The site on this cyanobacterial acyl carrier protein poses a mixed chemical problem: exposed aliphatic side chains lie beside a run of carboxylates and near an arginine. A binder has to cover the nonpolar surface while compensating any charges it shields from water. Here the binder is an antibody Fv.

Target sequence: MDNQEILKQYISQTLLNGRMQVEADDDLLGEEIIDSMGVMQLVAFVEDKFGCDVPQSDIIITNFRTIKAIDAYLAKRSL

Starting Fv: VH: QVQLQQSGPGLVKPSGTLSLTCAVSGASITDLYDWSWVRQSPGRGLEWIGGIGVLGLKSYSPSLKSRVTMSVDQPKNQFSLHLTSVTAADTAVYYCARLLGPEAYWGQGTLVTVSS VL: DIQLTQSPSSLSVSVGDRVTITCRASQAIDDYLAWYQQKPGKAPKLLLYAASNLASGVPSRFSGSGSGTDFTLTISSLQPEDFATYYCQHTKKYRFFGGGTKVEIK

In silico complex, binder last:
């Protein structure tokens, strides 16, 4: 399962309790799909699932606006 | 207890810029998002102008977005409204607010008059 | 963009009356709707959030119902302090207000 599918599953099933199935281009912040608590939970999930450290300075719109953005951020961190 | 205190001039010349600031106490504006500006003119009810959401994402009412900007001064725990090219139609009471879930917090309101 | 249409625009009522105010969204908005009360010269006060949940300190005579496009605010027995203007508001993207409903003494 690629990173985008992992993130879709977590956000849709865990953060949203199955209320909505998110897609990779959905604007998580601008459409208010997740709130500030949801962002904090998502960061913790990303750190645990992908074994990385996400410094506070990286918790920004550019990196977390969409699943595609999170995936691109993860690819950047692996370098 | 979260409190919002507004400041800024109550008189603005036509074609000028309306500028208001909202000072927040009792919470950090970067820890609690959804900070908004709302205005109310005679005969028009409440009008949402724009807001600052999660991670500081700004959104503006489509009818005003070409003339409106908002900013955050994190060290001062303040957020501000700037509305350019004002006309008499922008005369209103302006409120800053936090419009989130089970609680809402409003500033005291500022009457801004656009007049020469 | 989601538009909210309130009806009626005004009501003339007596203390003790049951008051019903409606708000219609131009698109389905789930339960992302709040109700506010505003008295002259004052900032709005939150009454209900998520369509039907009473805000802290709001009397139980206020209730809300609806989801999707059609929402209702009910005051079961109007009190003298309830004469005010009531607004619905979409609580997601473009937090637009309805046009308001003025509840005034008969």

Every statement about binding is inferred from predicted structures, and nothing has been measured. The prefixes H: and L: mark the binder's heavy and light chains, target residues carry no prefix, and numbering is sequential along each chain.

At the start, H:Val54, H:Leu55 and H:Leu57 of CDR-H2 cover the nonpolar patch around Leu29, Val39 and Ile61. CDR-L1 meets Arg19, and CDR-L3 faces Glu31 and Glu32. Each design is made from the best one so far, the incumbent.

H:Leu55→Phe together with L:Thr91→Asp is predicted to weaken binding greatly. In the incumbent, H:Leu55 nestles against Val39, Ile59, Ile60 and Ile61, while L:Thr91 in CDR-L3 only grazes Glu32. The edited Fv cannot be placed reliably on the target. A ring may crowd the leucine's niche, or the new carboxylate may repel Glu32, but the two effects cannot be separated.

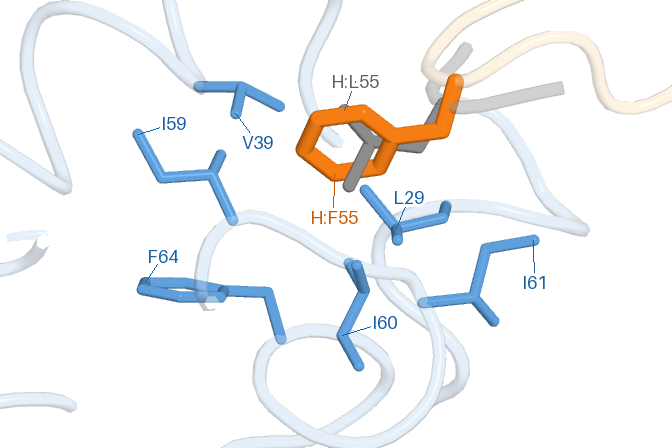
H:Leu55→Phe among Val39, Ile59, Ile60 and Ile61, with the old side chain gray, the new one orange and target residues blue. Throughout, dashed lines are the polar contacts of just the one model drawn; a bond that most other predictions lack is treated as absent in the text.

H:Val54→Phe, compared with the incumbent, produces looser predicted binding. Valine lies against Leu29, Asp35 and Ser36. Phenylalanine keeps Ser36 and reaches Val39 but gives up the other two, and neighbouring H:Leu55 loses its own contact with Val39. The ring appears to compete for surface that the loop already covers.

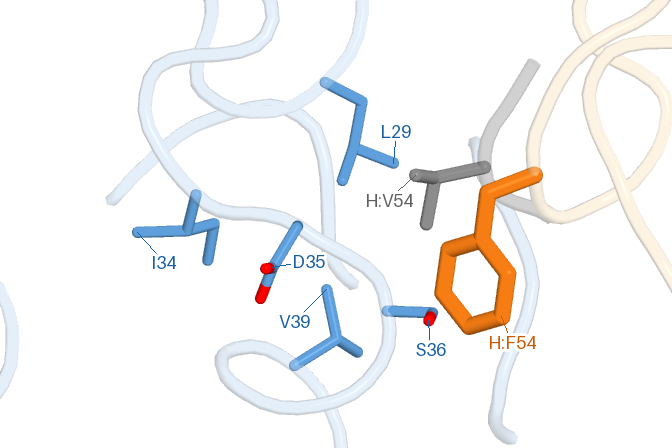
H:Val54→Phe beside Leu29, Asp35, Ser36 and Val39.

Introducing H:Leu57→Asn and L:Asp31→Glu sharply lowers the computed affinity. H:Leu57 ordinarily rests on Leu29, Ile61 and Arg65, and L:Asp31 in CDR-L1 forms a salt bridge with Arg19. No dependable pose emerges for this design. An amide is a poor match for nonpolar surface, and a longer acid could misalign the bridge, so either edit may be responsible.

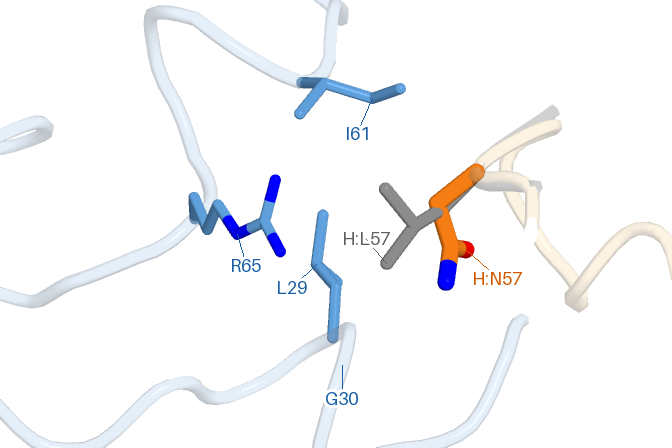
H:Leu57→Asn laid onto the incumbent's pose, near Leu29, Ile61 and Arg65.

L:Tyr32→Lys with L:Ser52→Asp strongly weakens modelled binding. The CDR-L1 tyrosine hydrogen-bonds to Arg19, whereas the CDR-L2 serine has no lasting contact with the target. The new complex is too uncertain to read. Placing a lysine next to Arg19 is a plausible cause, though the serine edit may contribute.

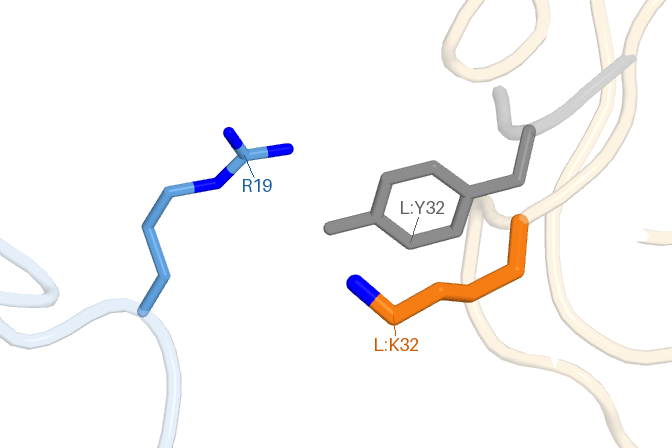
L:Tyr32→Lys next to Arg19.

Relative to the incumbent, H:Tyr33→Ile plus H:Val54→Phe gives looser predicted binding. At H:33, in CDR-H1, tyrosine and isoleucine alike only brush Ser36. H:Phe54 again trades Leu29 and Asp35 for Val39 at the expense of H:Leu55, and this time the bridge from L:Asp31 to Arg19 also disappears. Since the phenylalanine is unfavorable alone, it could account for the decline without the isoleucine.

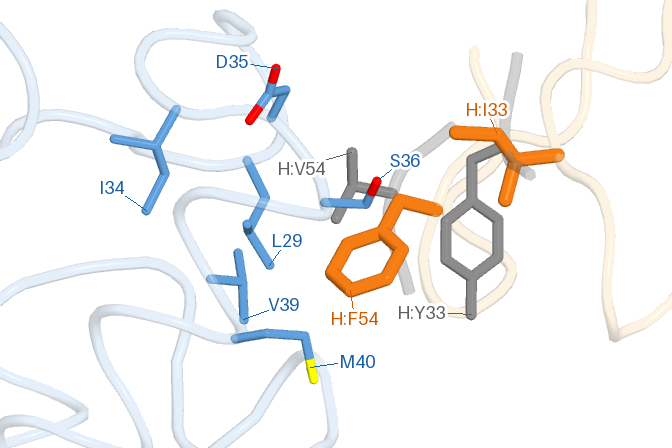
H:Tyr33→Ile and H:Val54→Phe with Leu29, Asp35, Ser36, Val39 and Met40.

Introducing H:Gly56→Arg lowers the expected affinity by a wide margin. The glycine sits between the two CDR-H2 leucines and makes only glancing contact with Ile61. With arginine there, the model settles on no trustworthy arrangement. So faint a contact does not explain the loss, and the loop may instead need glycine's backbone freedom.

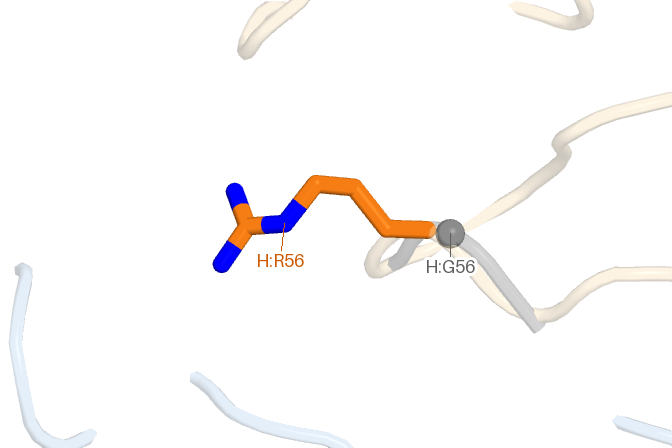
H:Gly56→Arg, with no target residue close enough to draw.

H:Leu57→Ile is predicted to weaken binding. Isoleucine still lies on Leu29 and Ile61 but no longer reaches Arg65, while H:Leu32 in CDR-H1 picks up a contact with Ser36. The isomers are equal in size and both nonpolar, which suggests that the position of the branch matters here.

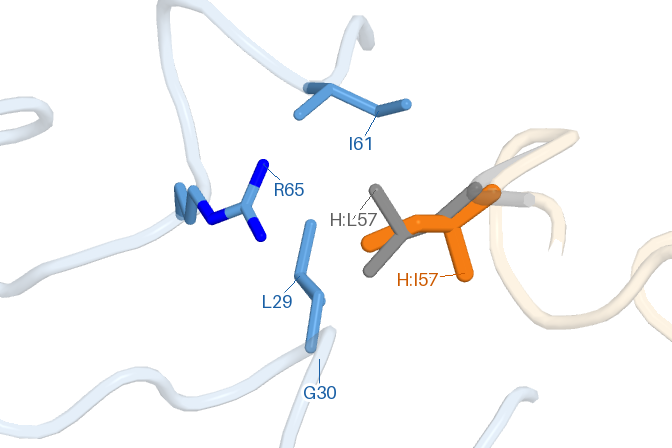
H:Leu57→Ile beside Leu29, Gly30, Ile61 and Arg65.

H:Gly56→Trp, set against the incumbent, produces far looser computed binding. The glycine's marginal touch on Ile61 gives way to a complex with no reliable geometry. A cation and an aromatic now fare alike, so the likely difficulty is bulk or backbone conformation. Small side chains remain untested.

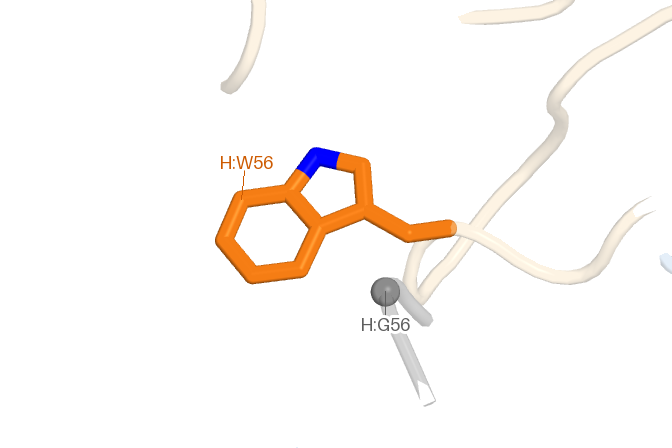
H:Gly56→Trp, with no target residue within drawing range.

Introducing L:Lys93→Ser greatly lowers the predicted affinity. This CDR-L3 lysine lies along Glu31 and pairs with its carboxylate, and the serine design cannot be positioned with confidence. Serine has neither the reach nor the charge to replace it, pointing to this ion pair as a probable anchor.

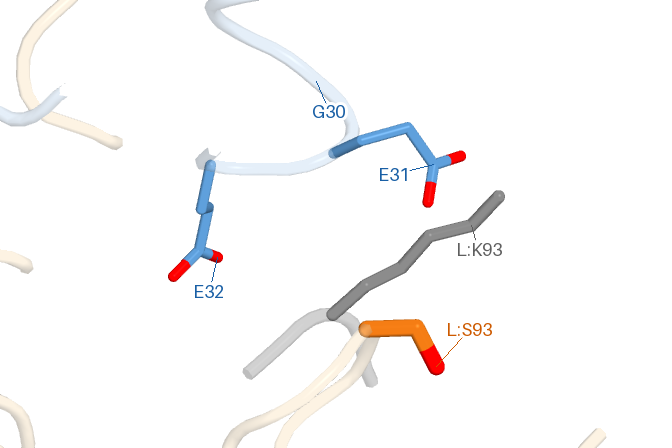
L:Lys93→Ser laid onto the incumbent's pose, near Gly30, Glu31 and Glu32.

H:Leu57→Trp severely weakens binding in the model. Leucine fits against Leu29, Ile61 and Arg65, but tryptophan yields no convincing pose. The indole is probably too large for this spot, however much nonpolar surface it offers.

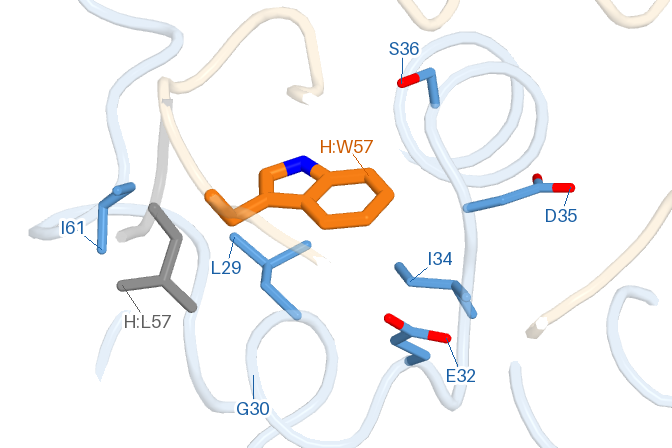
H:Leu57→Trp with Leu29, Gly30, Ile34 and Ile61 among the target residues drawn.

Compared with the incumbent, L:Asp31→Lys gives much looser predicted binding. The edit removes the acid that bridges to Arg19, and the resulting pose is uncertain. Reversing the charge presumably turns attraction into repulsion, in line with the earlier design that put lysine at L:32.

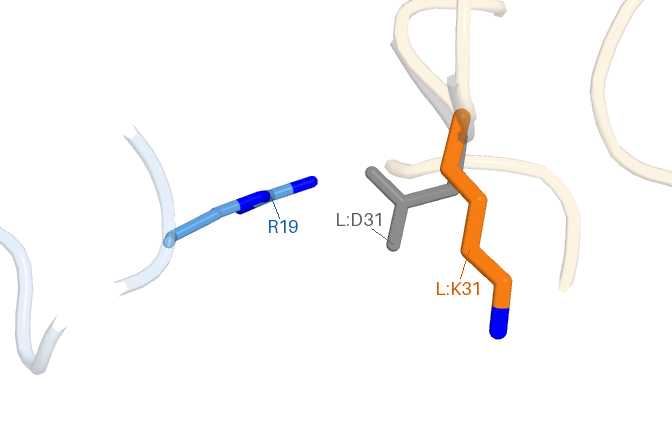
L:Asp31→Lys laid onto the incumbent's pose, beside Arg19.

Introducing L:Lys92→Leu steeply lowers the modelled affinity. The CDR-L3 lysine hydrogen-bonds to the backbone of Glu32, and no credible placement is found without it. A leucine side chain cannot donate a hydrogen bond, and it likely leaves this acidic loop short of a countercharge.

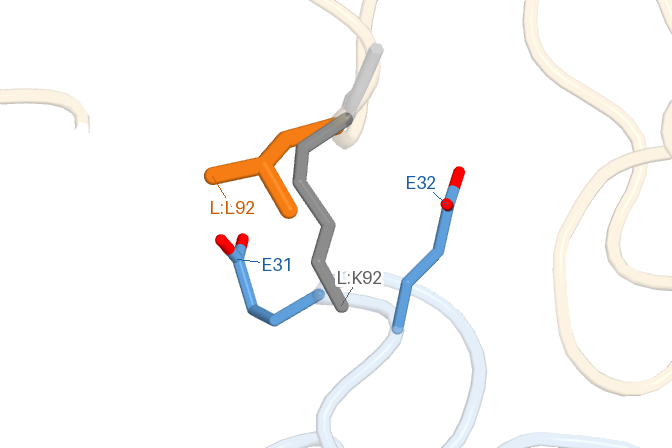
L:Lys92→Leu laid onto the incumbent's pose, near Glu31 and Glu32.

L:Asp30→Phe is predicted to strengthen binding. The CDR-L1 aspartate forms a salt bridge with Arg19, whereas phenylalanine packs against the same residue, and H:Leu32 gains contact with Ser36. Aromatic rings suit arginine's flat guanidinium and aliphatic stem. With L:Asp31 available to supply the charge, a ring may be worth more than a second acid. This design becomes the incumbent.

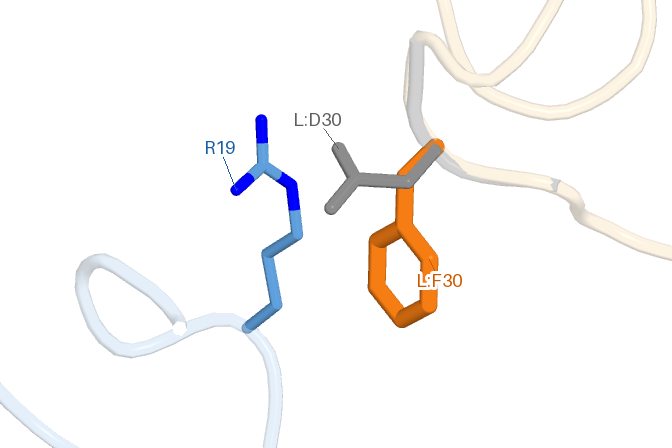
L:Asp30→Phe beside Arg19, with the earlier binder laid onto the new pose.

L:Lys93→Arg with L:Arg95→Ser produces far looser computed binding than the new incumbent. Before the edits, L:Lys93 bridges to Glu31 and leans on Glu32, while L:Arg95, also in CDR-L3, bridges to Glu32. Afterwards the pose is unreliable. Losing the charge at L:95 is the simpler explanation, but arginine may also fit poorly at L:93.

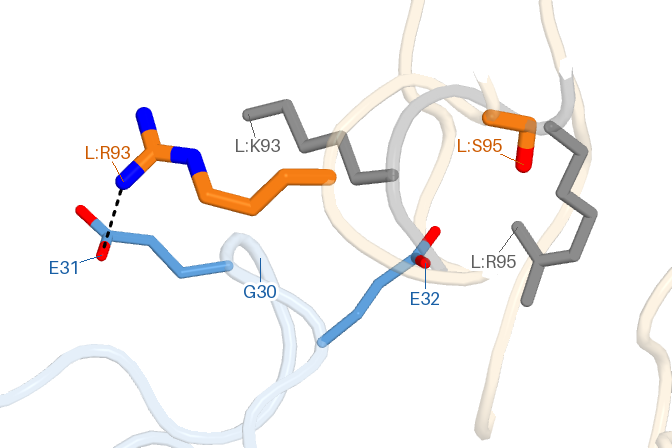
L:Lys93→Arg and L:Arg95→Ser near Gly30, Glu31 and Glu32.

Introducing H:Leu57→Phe lowers the predicted affinity. In this incumbent the leucine contacts Leu29 and Ile61. Phenylalanine keeps both and adds Gly30 and Arg65, but H:Leu32 comes away from Ser36. The ring may shift how the heavy chain sits, so that broader local contact carries a cost elsewhere.

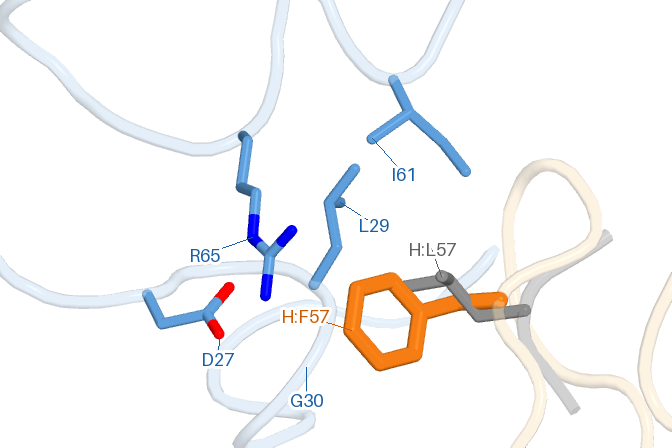
H:Leu57→Phe among Leu29, Gly30, Ile61 and Arg65.

H:Gly53→Met together with L:Lys92→Arg greatly strengthens modelled binding. In the incumbent, L:Lys92 now forms a salt bridge with Asp35. Arginine retains that bridge, hydrogen-bonds to the Glu32 backbone and packs against both residues, plausibly because its broad guanidinium can serve several acceptors at once. In CDR-H2, methionine just skims Glu32, where glycine has no steady contact. The contacts point toward the arginine, but neither edit is tested alone, so the gain belongs to the pair. Both are carried forward.

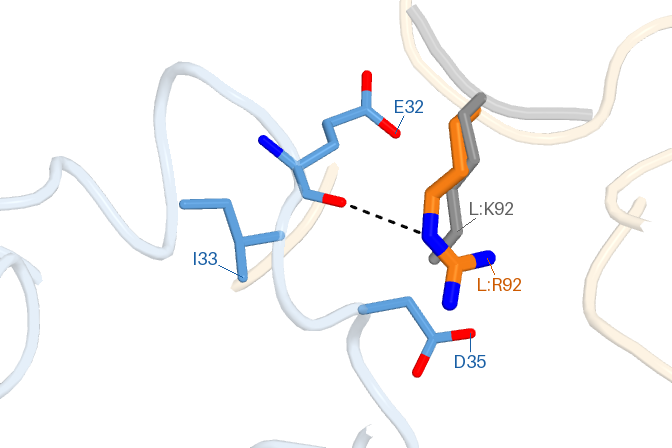
L:Lys92→Arg beside Glu32, Ile33 and Asp35.

L:Arg92→Ser, compared with that incumbent, produces much looser predicted binding. It removes the side chain that engages Glu32 and Asp35, and no well-defined complex remains even with H:Met53 present. As with leucine earlier, the result suggests that this position needs a long, positively charged donor.

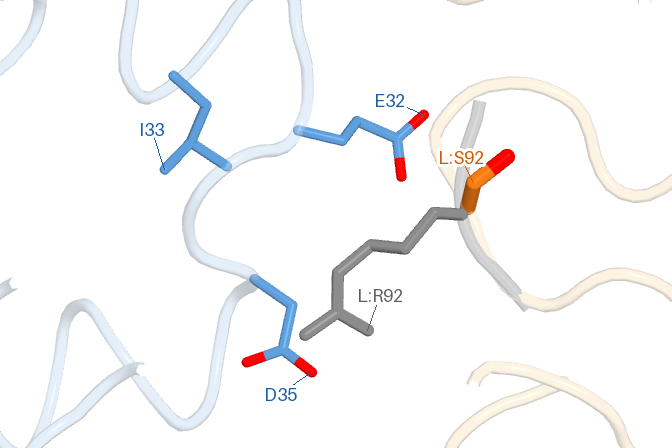
L:Arg92→Ser laid onto the incumbent's pose, near Glu32, Ile33 and Asp35.

The best design overall combines L:Asp30→Phe, H:Gly53→Met and L:Lys92→Arg. It is predicted to bind far better than the starting Fv, and its interface is modelled with confidence.

Final Fv: VH: QVQLQQSGPGLVKPSGTLSLTCAVSGASITDLYDWSWVRQSPGRGLEWIGGIMVLGLKSYSPSLKSRVTMSVDQPKNQFSLHLTSVTAADTAVYYCARLLGPEAYWGQGTLVTVSS VL: DIQLTQSPSSLSVSVGDRVTITCRASQAIFDYLAWYQQKPGKAPKLLLYAASNLASGVPSRFSGSGSGTDFTLTISSLQPEDFATYYCQHTRKYRFFGGGTKVEIK

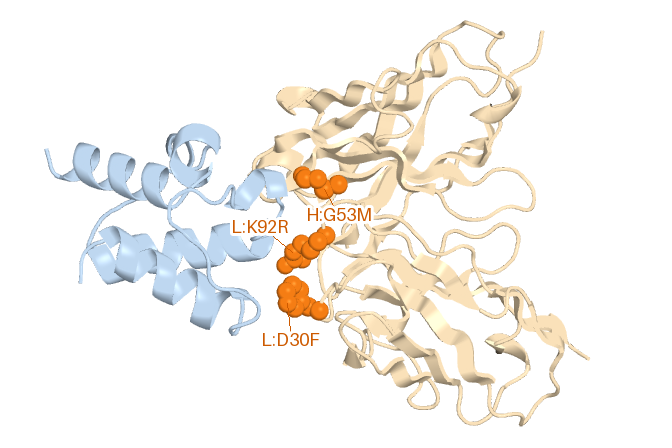
The whole final complex, with the target pale blue, the binder pale orange and side chains that differ from the start as orange spheres.

On the nonpolar patch, the predictions favor aliphatic side chains of modest size: H:Val54 against Leu29, Asp35, Ser36 and Val39, H:Leu55 against Val39 and Ile59 through Ile61, and H:Leu57 against Leu29 and Ile61, with glycine kept at H:56. Nearby, H:Leu32 and H:Leu100 of CDR-H3 cover Ser36 and Met37, and H:Asp34 hydrogen-bonds to Ser36, though no edit probes these three positions.

Along the acidic stretch, they favor long cations in CDR-L3: L:Arg92 for Asp35 and the Glu32 backbone, L:Lys93 for Glu31, and L:Arg95 for Glu32. The advantage of arginine over lysine at L:92 is seen only alongside H:Met53. Around Arg19, they favor one acid flanked by aromatics, as in L:Phe30, L:Asp31 and L:Tyr32.

The changes to avoid, by the same predictions, are aromatic rings at H:54 or H:57, isoleucine at H:57, bulky residues at H:56, positive charge facing Arg19, and neutral replacements for the CDR-L3 cations.